The target is an SRPBCC domain-containing protein from an Anaerolineales bacterium. Its binding site spans helices and neighbouring loops, mixing nonpolar and charged residues.

Target sequence: MRETMERRIRFQLDLKATPEEVWDAWLTAHTFFAPESKIDARPGGAYEMYFDLAAAPGSRGGEGLVFLALQRPHLISFTWNAPPHLADVRPQHTHITVRLEPLANGTRLHFCEDGFGQGGQWEQRIEYFRRAWGKVILPRLAYRFDKGPVDWAHPPDLDAYVDLVTEIRE

The binder is an antibody Fv, numbered sequentially along each chain.

Starting design: VH: QVQLQESGPGLVKPSETLSLTCSISGVSDELYDWSWIRQSPGKGLEWIGYIDELGQVHYNPSLKSRLTISVDTSKNQFSLKITSVTAADTAVYYCASLGPRRRKGLAYWGQGTPVTVSS VL: EIVLTQSPATLSVSPGGRASLSCRASQSVDDYLSWYQQKPGQAPRLVIYGASNRATDISPRFSGSRSGTDFNLTISRMQSGDFAVYFCQQSYRFPWTFGQGTKLEIK

Predicted starting complex, target first:
Amino acid sequence: MRETMERRIRFQLDLKATPEEVWDAWLTAHTFFAPESKIDARPGGAYEMYFDLAAAPGSRGGEGLVFLALQRPHLISFTWNAPPHLADVRPQHTHITVRLEPLANGTRLHFCEDGFGQGGQWEQRIEYFRRAWGKVILPRLAYRFDKGPVDWAHPPDLDAYVDLVTEIRE
Amino acid sequence: QVQLQESGPGLVKPSETLSLTCSISGVSDELYDWSWIRQSPGKGLEWIGYIDELGQVHYNPSLKSRLTISVDTSKNQFSLKITSVTAADTAVYYCASLGPRRRKGLAYWGQGTPVTVSS
Amino acid sequence: EIVLTQSPATLSVSPGGRASLSCRASQSVDDYLSWYQQKPGQAPRLVIYGASNRATDISPRFSGSRSGTDFNLTISRMQSGDFAVYFCQQSYRFPWTFGQGTKLEIK
């Protein structure tokens, strides 16, 4: 009995904020996620993140992306793409589910990205975002709740926050 | 250990483009940031630009219109281009990095490469 | 942009003596201030990071301190290899900036 496992990226992060505050932070994405964004908070509405503001449109980051589900304060789901330099797999979207579990003094965030393909640039695509979510973006969310919104002219020291993000291996 | 090495032509004519490459070796599986810094007798050490761990670029505003910094992560190389150079761009050029998980000092430096802008 | 002003421009110290170098930031940089040693023909070398932490393989004769926006590098029991130019640098806010340097010379 052998299993072929669909590959997923899974993280867990405990935050000292209510589920409502954590849920709402995903709609104020400039506070931790990217310096600029386009957000239309409804199913099928835009959820785009612009990391490289000097690049031409279409090459700035997470583009052509949409919300899939919005159930405040428990669930945000949206599509995601490869970075521009992984051009072969960039047109094929993955999907992210963020689930928020209430704790006595905060929120446990469950992050999952899935829908990865096989072969070609997919290994680079997975490895890039395992690092990006686990070592940069989710630690910046923790920073945002501890120190306030990211100042994009000031690179935050994330050393205190990286170890708060737990990768869930299967 | 991380080692950085700059390369490129040492002489560039005015109005032409200065192009440099930094080759990186000894890196771990960690994400790394990269900076270009130059040093001249008239202006001392000047930070040129920075590519963060995710490829986001920050340029010194005084040079921004003439700069391109790019990275090839598959080859562990990054490059600098400065267009329309003048004598003011004559300097020793360094590549440098904070290193993984440390953001309060440039821990790794290349040896530097002198560039002269002269006709 | 944040200006870092180093003083003095040149400091003469006898071998075995003590040097104190100053760097003042024009606005807050928190502890995102680092110190570099540079000898002729060489790249800068990190000696202090985060205002007060010694870099790898740096002698405990080197120490850094902060008071608000004023930063100091102190070198005790000066050795021949310590005579160099020293730069401070802030990595708090883009554009990152360097001080103009302090030349630490013998005598």

All structures and binding outcomes here are computational predictions, and none has been measured.

Q: Light-chain Y92 rests against target H154 and hydrogen-bonds to it through its backbone. Is Y92H predicted to make a weaker or stronger partner?

A: Weaker, it appears. No reliable pose emerges, but histidine may cover H154 less well than tyrosine.

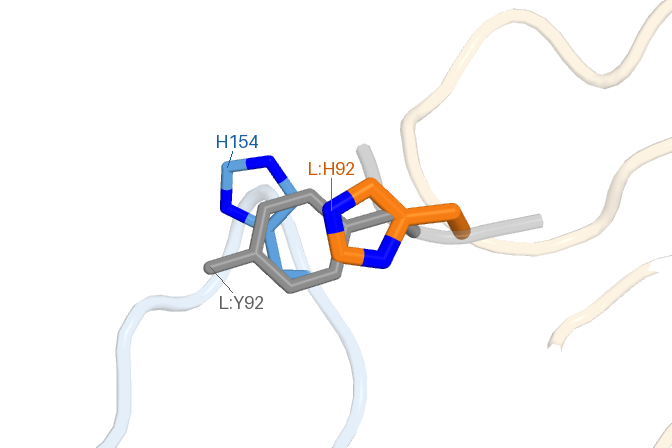
Light-chain Y92H is shown beside H154, with the old side chain gray, the new one orange and target residues blue. These views use one predicted model apiece and draw its polar contacts as dashes; a bond that most other predictions lack is treated as absent in the text.

Q: Heavy-chain L54 nestles against target A132, V136 and I137, its backbone hydrogen-bonding to Y128. State whether L54W is favourable or unfavourable for predicted binding.

A: Strongly unfavourable. The pose is uncertain, though tryptophan is probably too bulky for this nonpolar pocket.

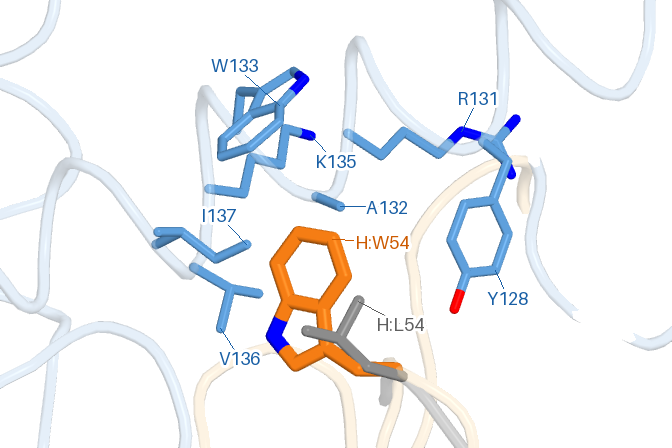
Heavy-chain L54W is overlaid on the earlier pose, near target A132, V136 and I137.

Q: Heavy-chain R103 only grazes target P156, D157 and L158. Does R103K cost us any predicted binding?

A: Yes, some is lost. The variant cannot be placed reliably, and since lysine keeps the charge, those faint contacts do not explain the loss.

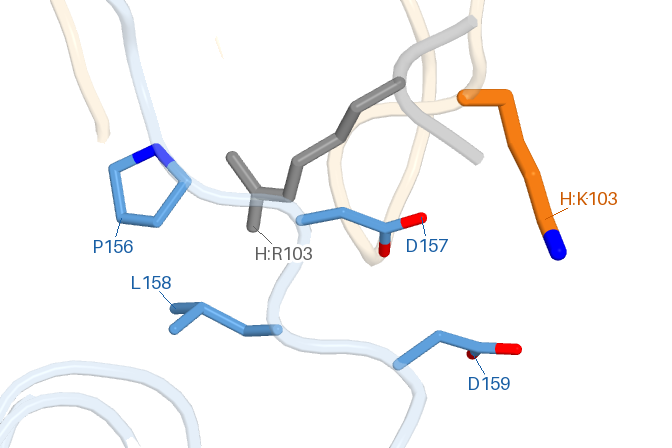
Heavy-chain R103K appears with target P156, D157, L158 and D159.

Q: Heavy-chain L54D puts an acid where leucine meets target A132, V136 and I137. Is it expected to bind better than the best design so far?

A: No, far more poorly. No dependable pose is found. Burying a charge among nonpolar side chains is likely costly.

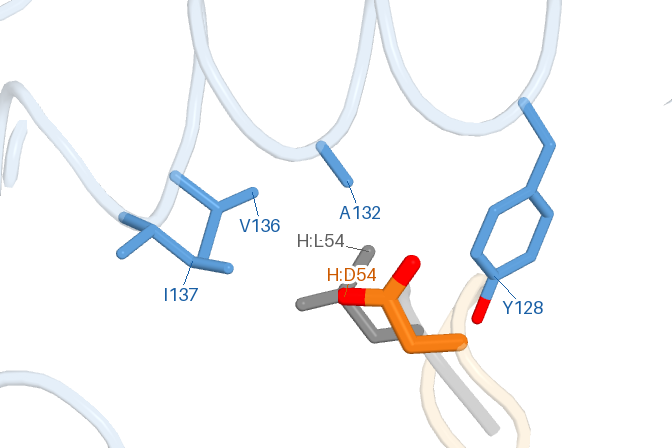
Heavy-chain L54D is overlaid on the earlier pose, near target Y128, A132, V136 and I137.

Q: Heavy-chain Q56 lies against target P35 and F51. Might Q56M be expected to bind more poorly?

A: No; it should bind far better, and it is carried forward. Methionine contacts target P35 and W152, whose rings probably suit it better than a polar amide. Elsewhere, heavy-chain E53 gains a salt bridge to target R131, while heavy-chain K104 loses one to D157.

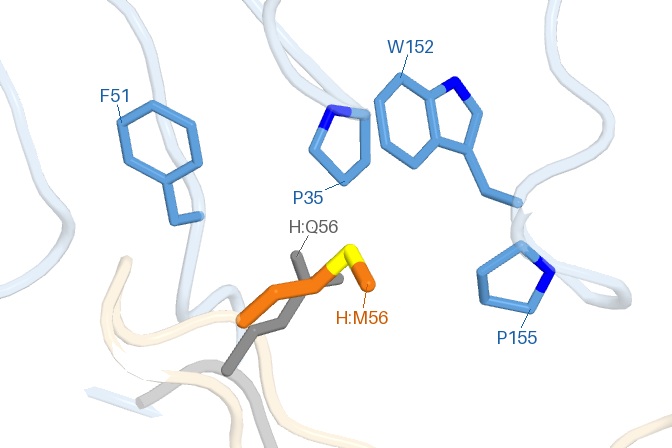
Heavy-chain Q56M appears with target P35, F51, W152 and P155.

Q: Light-chain R93 forms a salt bridge with target D151 and touches A153. Is R93L predicted to make a weaker or stronger partner?

A: Much weaker, it appears. Leucine still touches A153 but cannot pair with D151, suggesting that the charge matters.

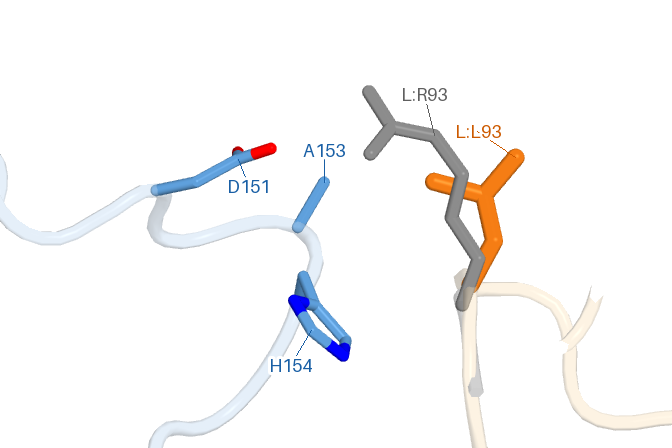
Light-chain R93L is shown with target D151, A153 and H154.

Q: Light-chain R93H replaces the same arginine, the partner of target D151, with a polar ring. State whether this is favourable or unfavourable for predicted binding.

A: Strongly unfavourable. The pose is unresolved, but histidine, shorter and mostly uncharged, probably cannot sustain the salt bridge either.

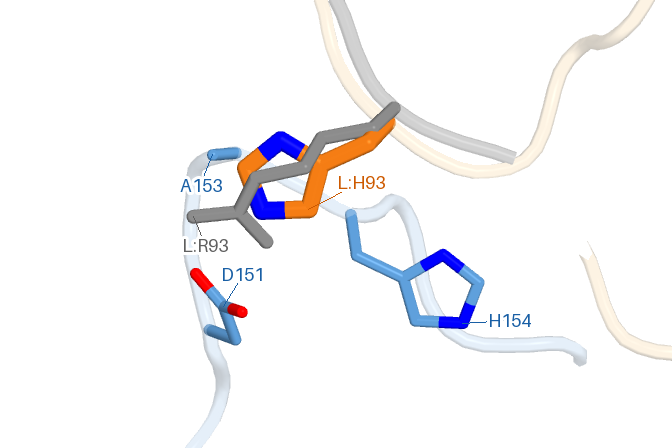
Light-chain R93H is shown with target D151, A153 and H154.

Q: Heavy-chain L54 now contacts target F51, A132, V136 and I137. Does L54E cost us any predicted binding?

A: Yes, a great deal. Glutamate keeps F51, makes a backbone hydrogen bond to Y128 and pairs with target R140, but leaves A132, V136 and I137. The salt bridge apparently cannot repay the lost nonpolar packing.

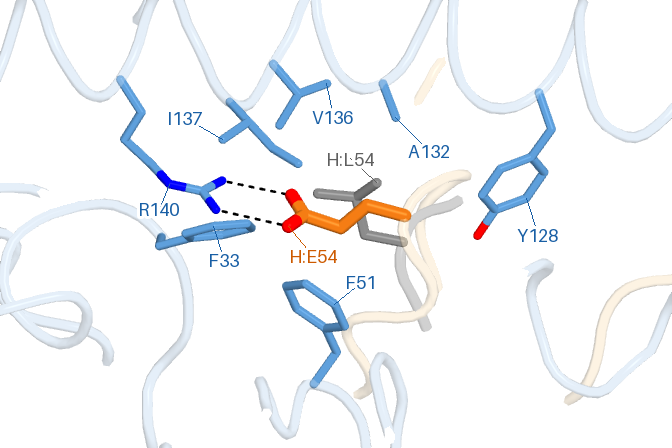
Heavy-chain L54E appears with target F51, Y128, I137 and R140.

Q: Heavy-chain L31 leans on target K135 and V136. Is L31F expected to bind better than the best design so far?

A: Yes, and it is kept alongside Q56M. Phenylalanine lies against target R131, A132 and V136, where its broad ring plausibly covers the helix more fully.

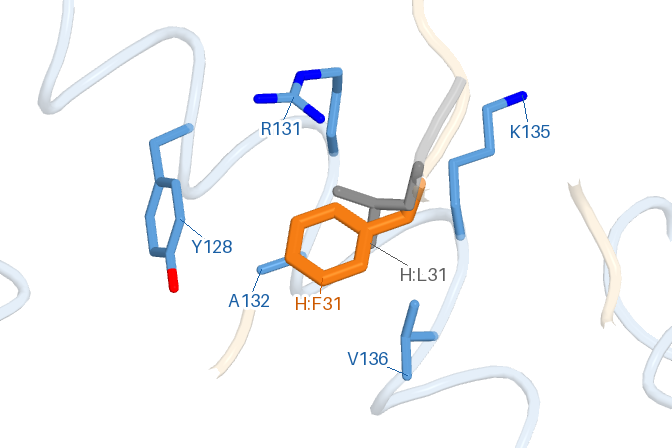
Heavy-chain L31F is shown with target R131, A132, K135 and V136.

Q: Heavy-chain K104 touches target D157 in the current model. Might K104R be expected to bind more poorly?

A: No; binding should be similar, so lysine stays. Arginine forms a salt bridge with D157, which may add little because lysine already supplies a positive charge.

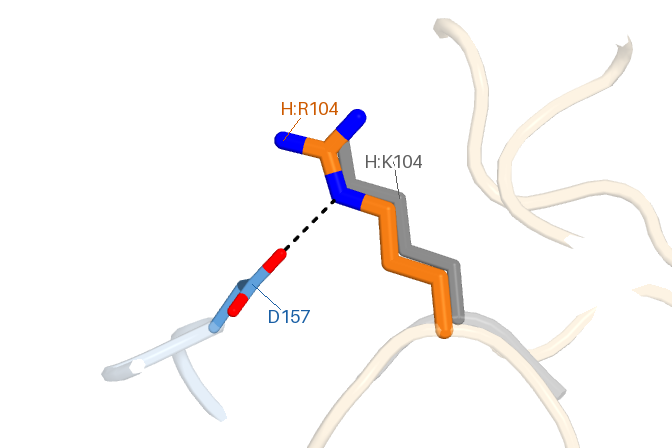
Heavy-chain K104R appears beside target D157.

Q: Heavy-chain D29 only brushes target R131 and K135. Is D29W predicted to make a weaker or stronger partner?

A: Much weaker, it appears. Without a trustworthy pose the cause is unclear. Removing an acid near these basic residues may hurt, as may the added bulk.

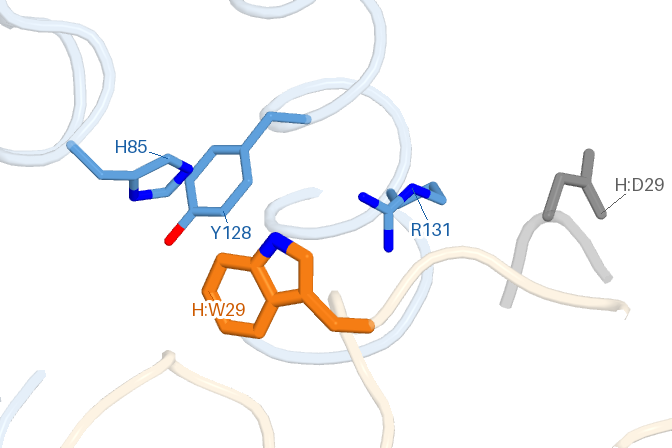
Heavy-chain D29W is overlaid on the earlier pose, near target H85, Y128 and R131.

Q: Light-chain W96 makes only glancing contact with target P155. State whether W96I is favourable or unfavourable for predicted binding.

A: Unfavourable. Isoleucine makes no consistent target contact, and light-chain Y32 and Y92 both let go of target H154. Tryptophan may therefore work indirectly, bracing its neighbours.

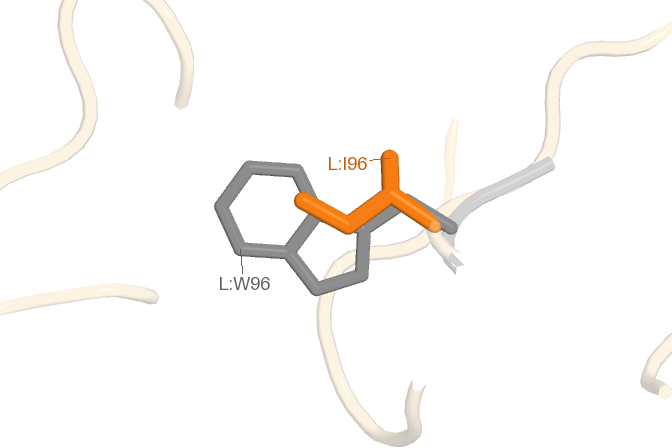
Light-chain W96I is shown with the earlier binder overlaid on the new pose and no target residue close enough to draw.

Q: Heavy-chain F31 covers target R131, A132 and V136. Does F31Y cost us any predicted binding?

A: No cost; binding holds, though phenylalanine is retained. Tyrosine contacts target K135 and V136. Either ring seems to serve, with no evident benefit from the hydroxyl.

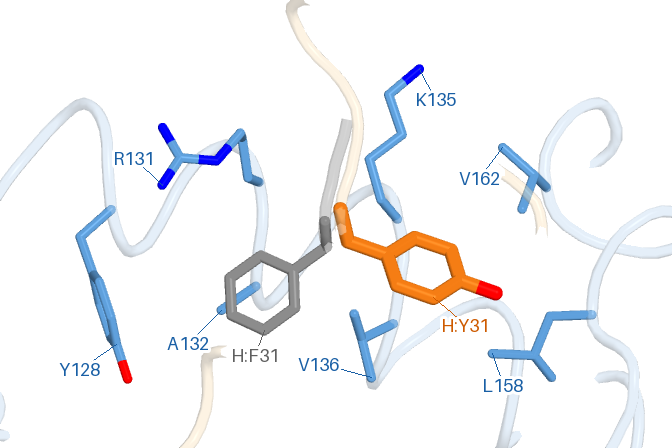
Heavy-chain F31Y appears with target R131, A132, K135 and V136.

Q: Heavy-chain L54 currently sits against target F51 and I137. Is L54Y expected to bind better than the best design so far?

A: No, far more poorly. Tyrosine adds contacts with target Y128, F129 and A132, yet heavy-chain R101 loses its hold on target V162 and D163. Accommodating the larger ring may shift the binder at the expense of contacts elsewhere.

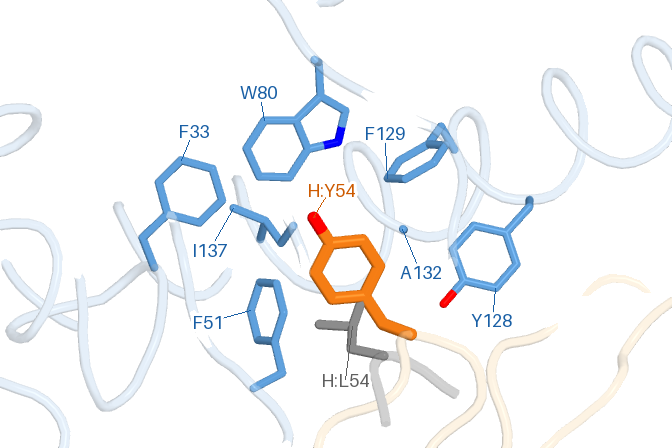
Heavy-chain L54Y is shown with target F51, Y128, F129, A132 and I137.

Q: Heavy-chain H58 hydrogen-bonds to the backbone of target W152. Might H58N be expected to bind more poorly?

A: No; it should bind better, and it joins L31F/Q56M. Asparagine scarcely reaches W152, but heavy-chain D29 gains a salt bridge to target R130. Local contacts do not explain the gain; perhaps the smaller residue lets the binder settle differently.

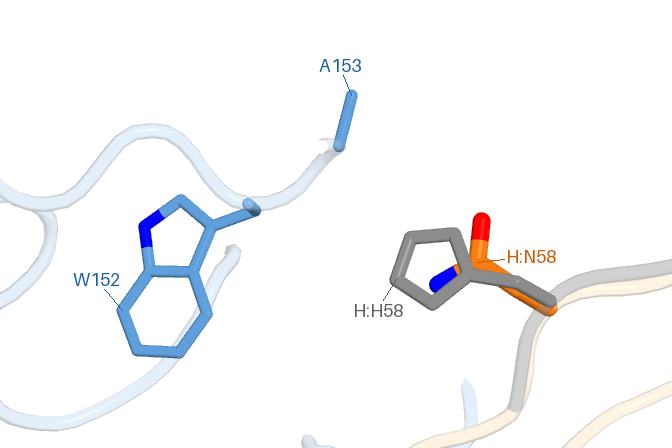
Heavy-chain H58N appears beside target W152 and A153.

Q: Heavy-chain V57 rests on target D52. Is V57I predicted to make a weaker or stronger partner?

A: Weaker, it appears. Isoleucine still touches D52, but contacts shift elsewhere, and heavy-chain D29, L54 and D72 lose target R130, Y128 and H85, respectively. The extra carbon may nudge the binder out of position.

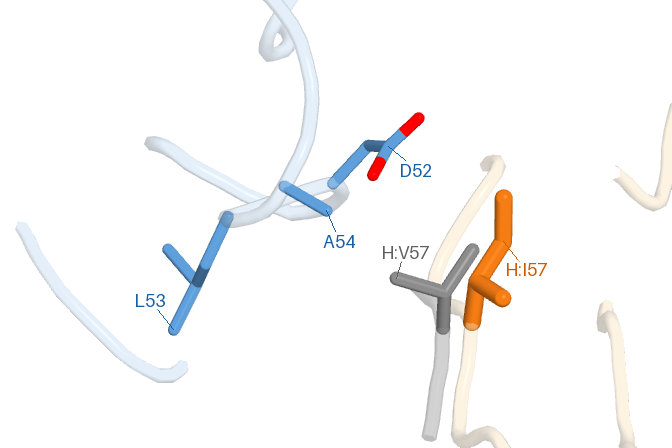
Heavy-chain V57I is shown with target D52, L53 and A54.

Q: Heavy-chain R101 forms salt bridges with target D159 and D163 and touches V162, though it lies near the similarly charged K135. State whether R101I is favourable or unfavourable for predicted binding.

A: Unfavourable. Isoleucine merely skims D159, and heavy-chain E30 also loses its salt bridge to target K135. Arginine's attraction to the acids probably outweighs any repulsion from K135.

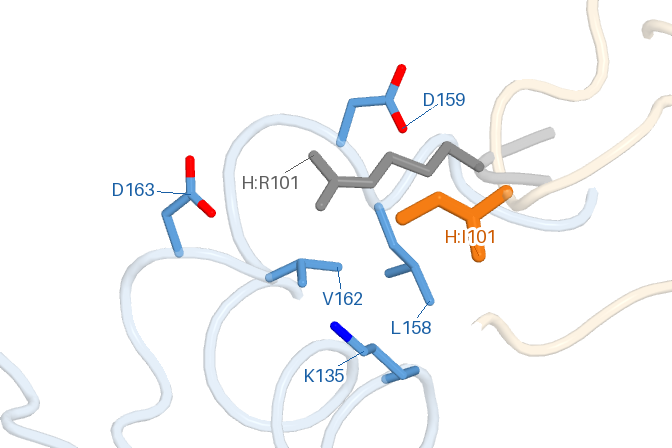
Heavy-chain R101I appears with target K135, D159, V162 and D163.

The best design overall carries heavy-chain L31F/Q56M/H58N. Its interface is modelled with confidence, and it is predicted to bind far better than the starting design.

Final design: VH: QVQLQESGPGLVKPSETLSLTCSISGVSDEFYDWSWIRQSPGKGLEWIGYIDELGMVNYNPSLKSRLTISVDTSKNQFSLKITSVTAADTAVYYCASLGPRRRKGLAYWGQGTPVTVSS VL: EIVLTQSPATLSVSPGGRASLSCRASQSVDDYLSWYQQKPGQAPRLVIYGASNRATDISPRFSGSRSGTDFNLTISRMQSGDFAVYFCQQSYRFPWTFGQGTKLEIK

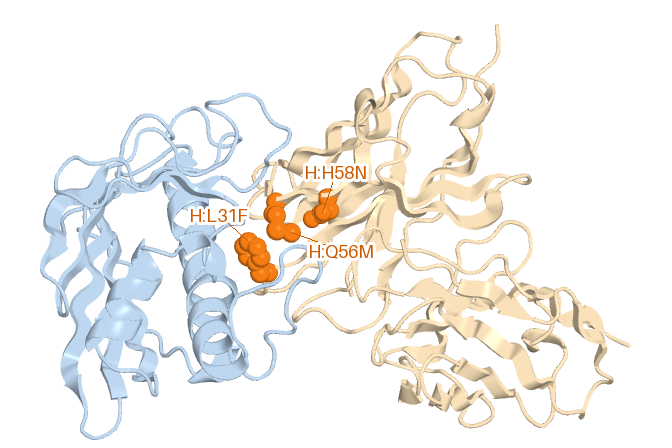
The final complex shows the target in pale blue and the binder in pale orange, with side chains that differ from the start as orange spheres.

For this target, the predictions favour well-fitted nonpolar contacts flanked by charge pairs. On the heavy chain, that means leucine at 54 against target F51 and I137, methionine at 56 against P35 and W152, and an aromatic ring at 31 along the helix bearing V136. Asparagine is preferred to histidine at 58, and valine to isoleucine at 57.

Around this core, they favour arginine at light-chain 93 for target D151 and at heavy-chain 101 for target D159 and D163, with light-chain Y92 against target H154. They argue against acids or large rings at heavy-chain 54, even when these add contacts. They also caution against treating lightly contacting residues as free to change: the replacements tried at heavy-chain D29 and R103 and light-chain W96 all weaken predicted binding.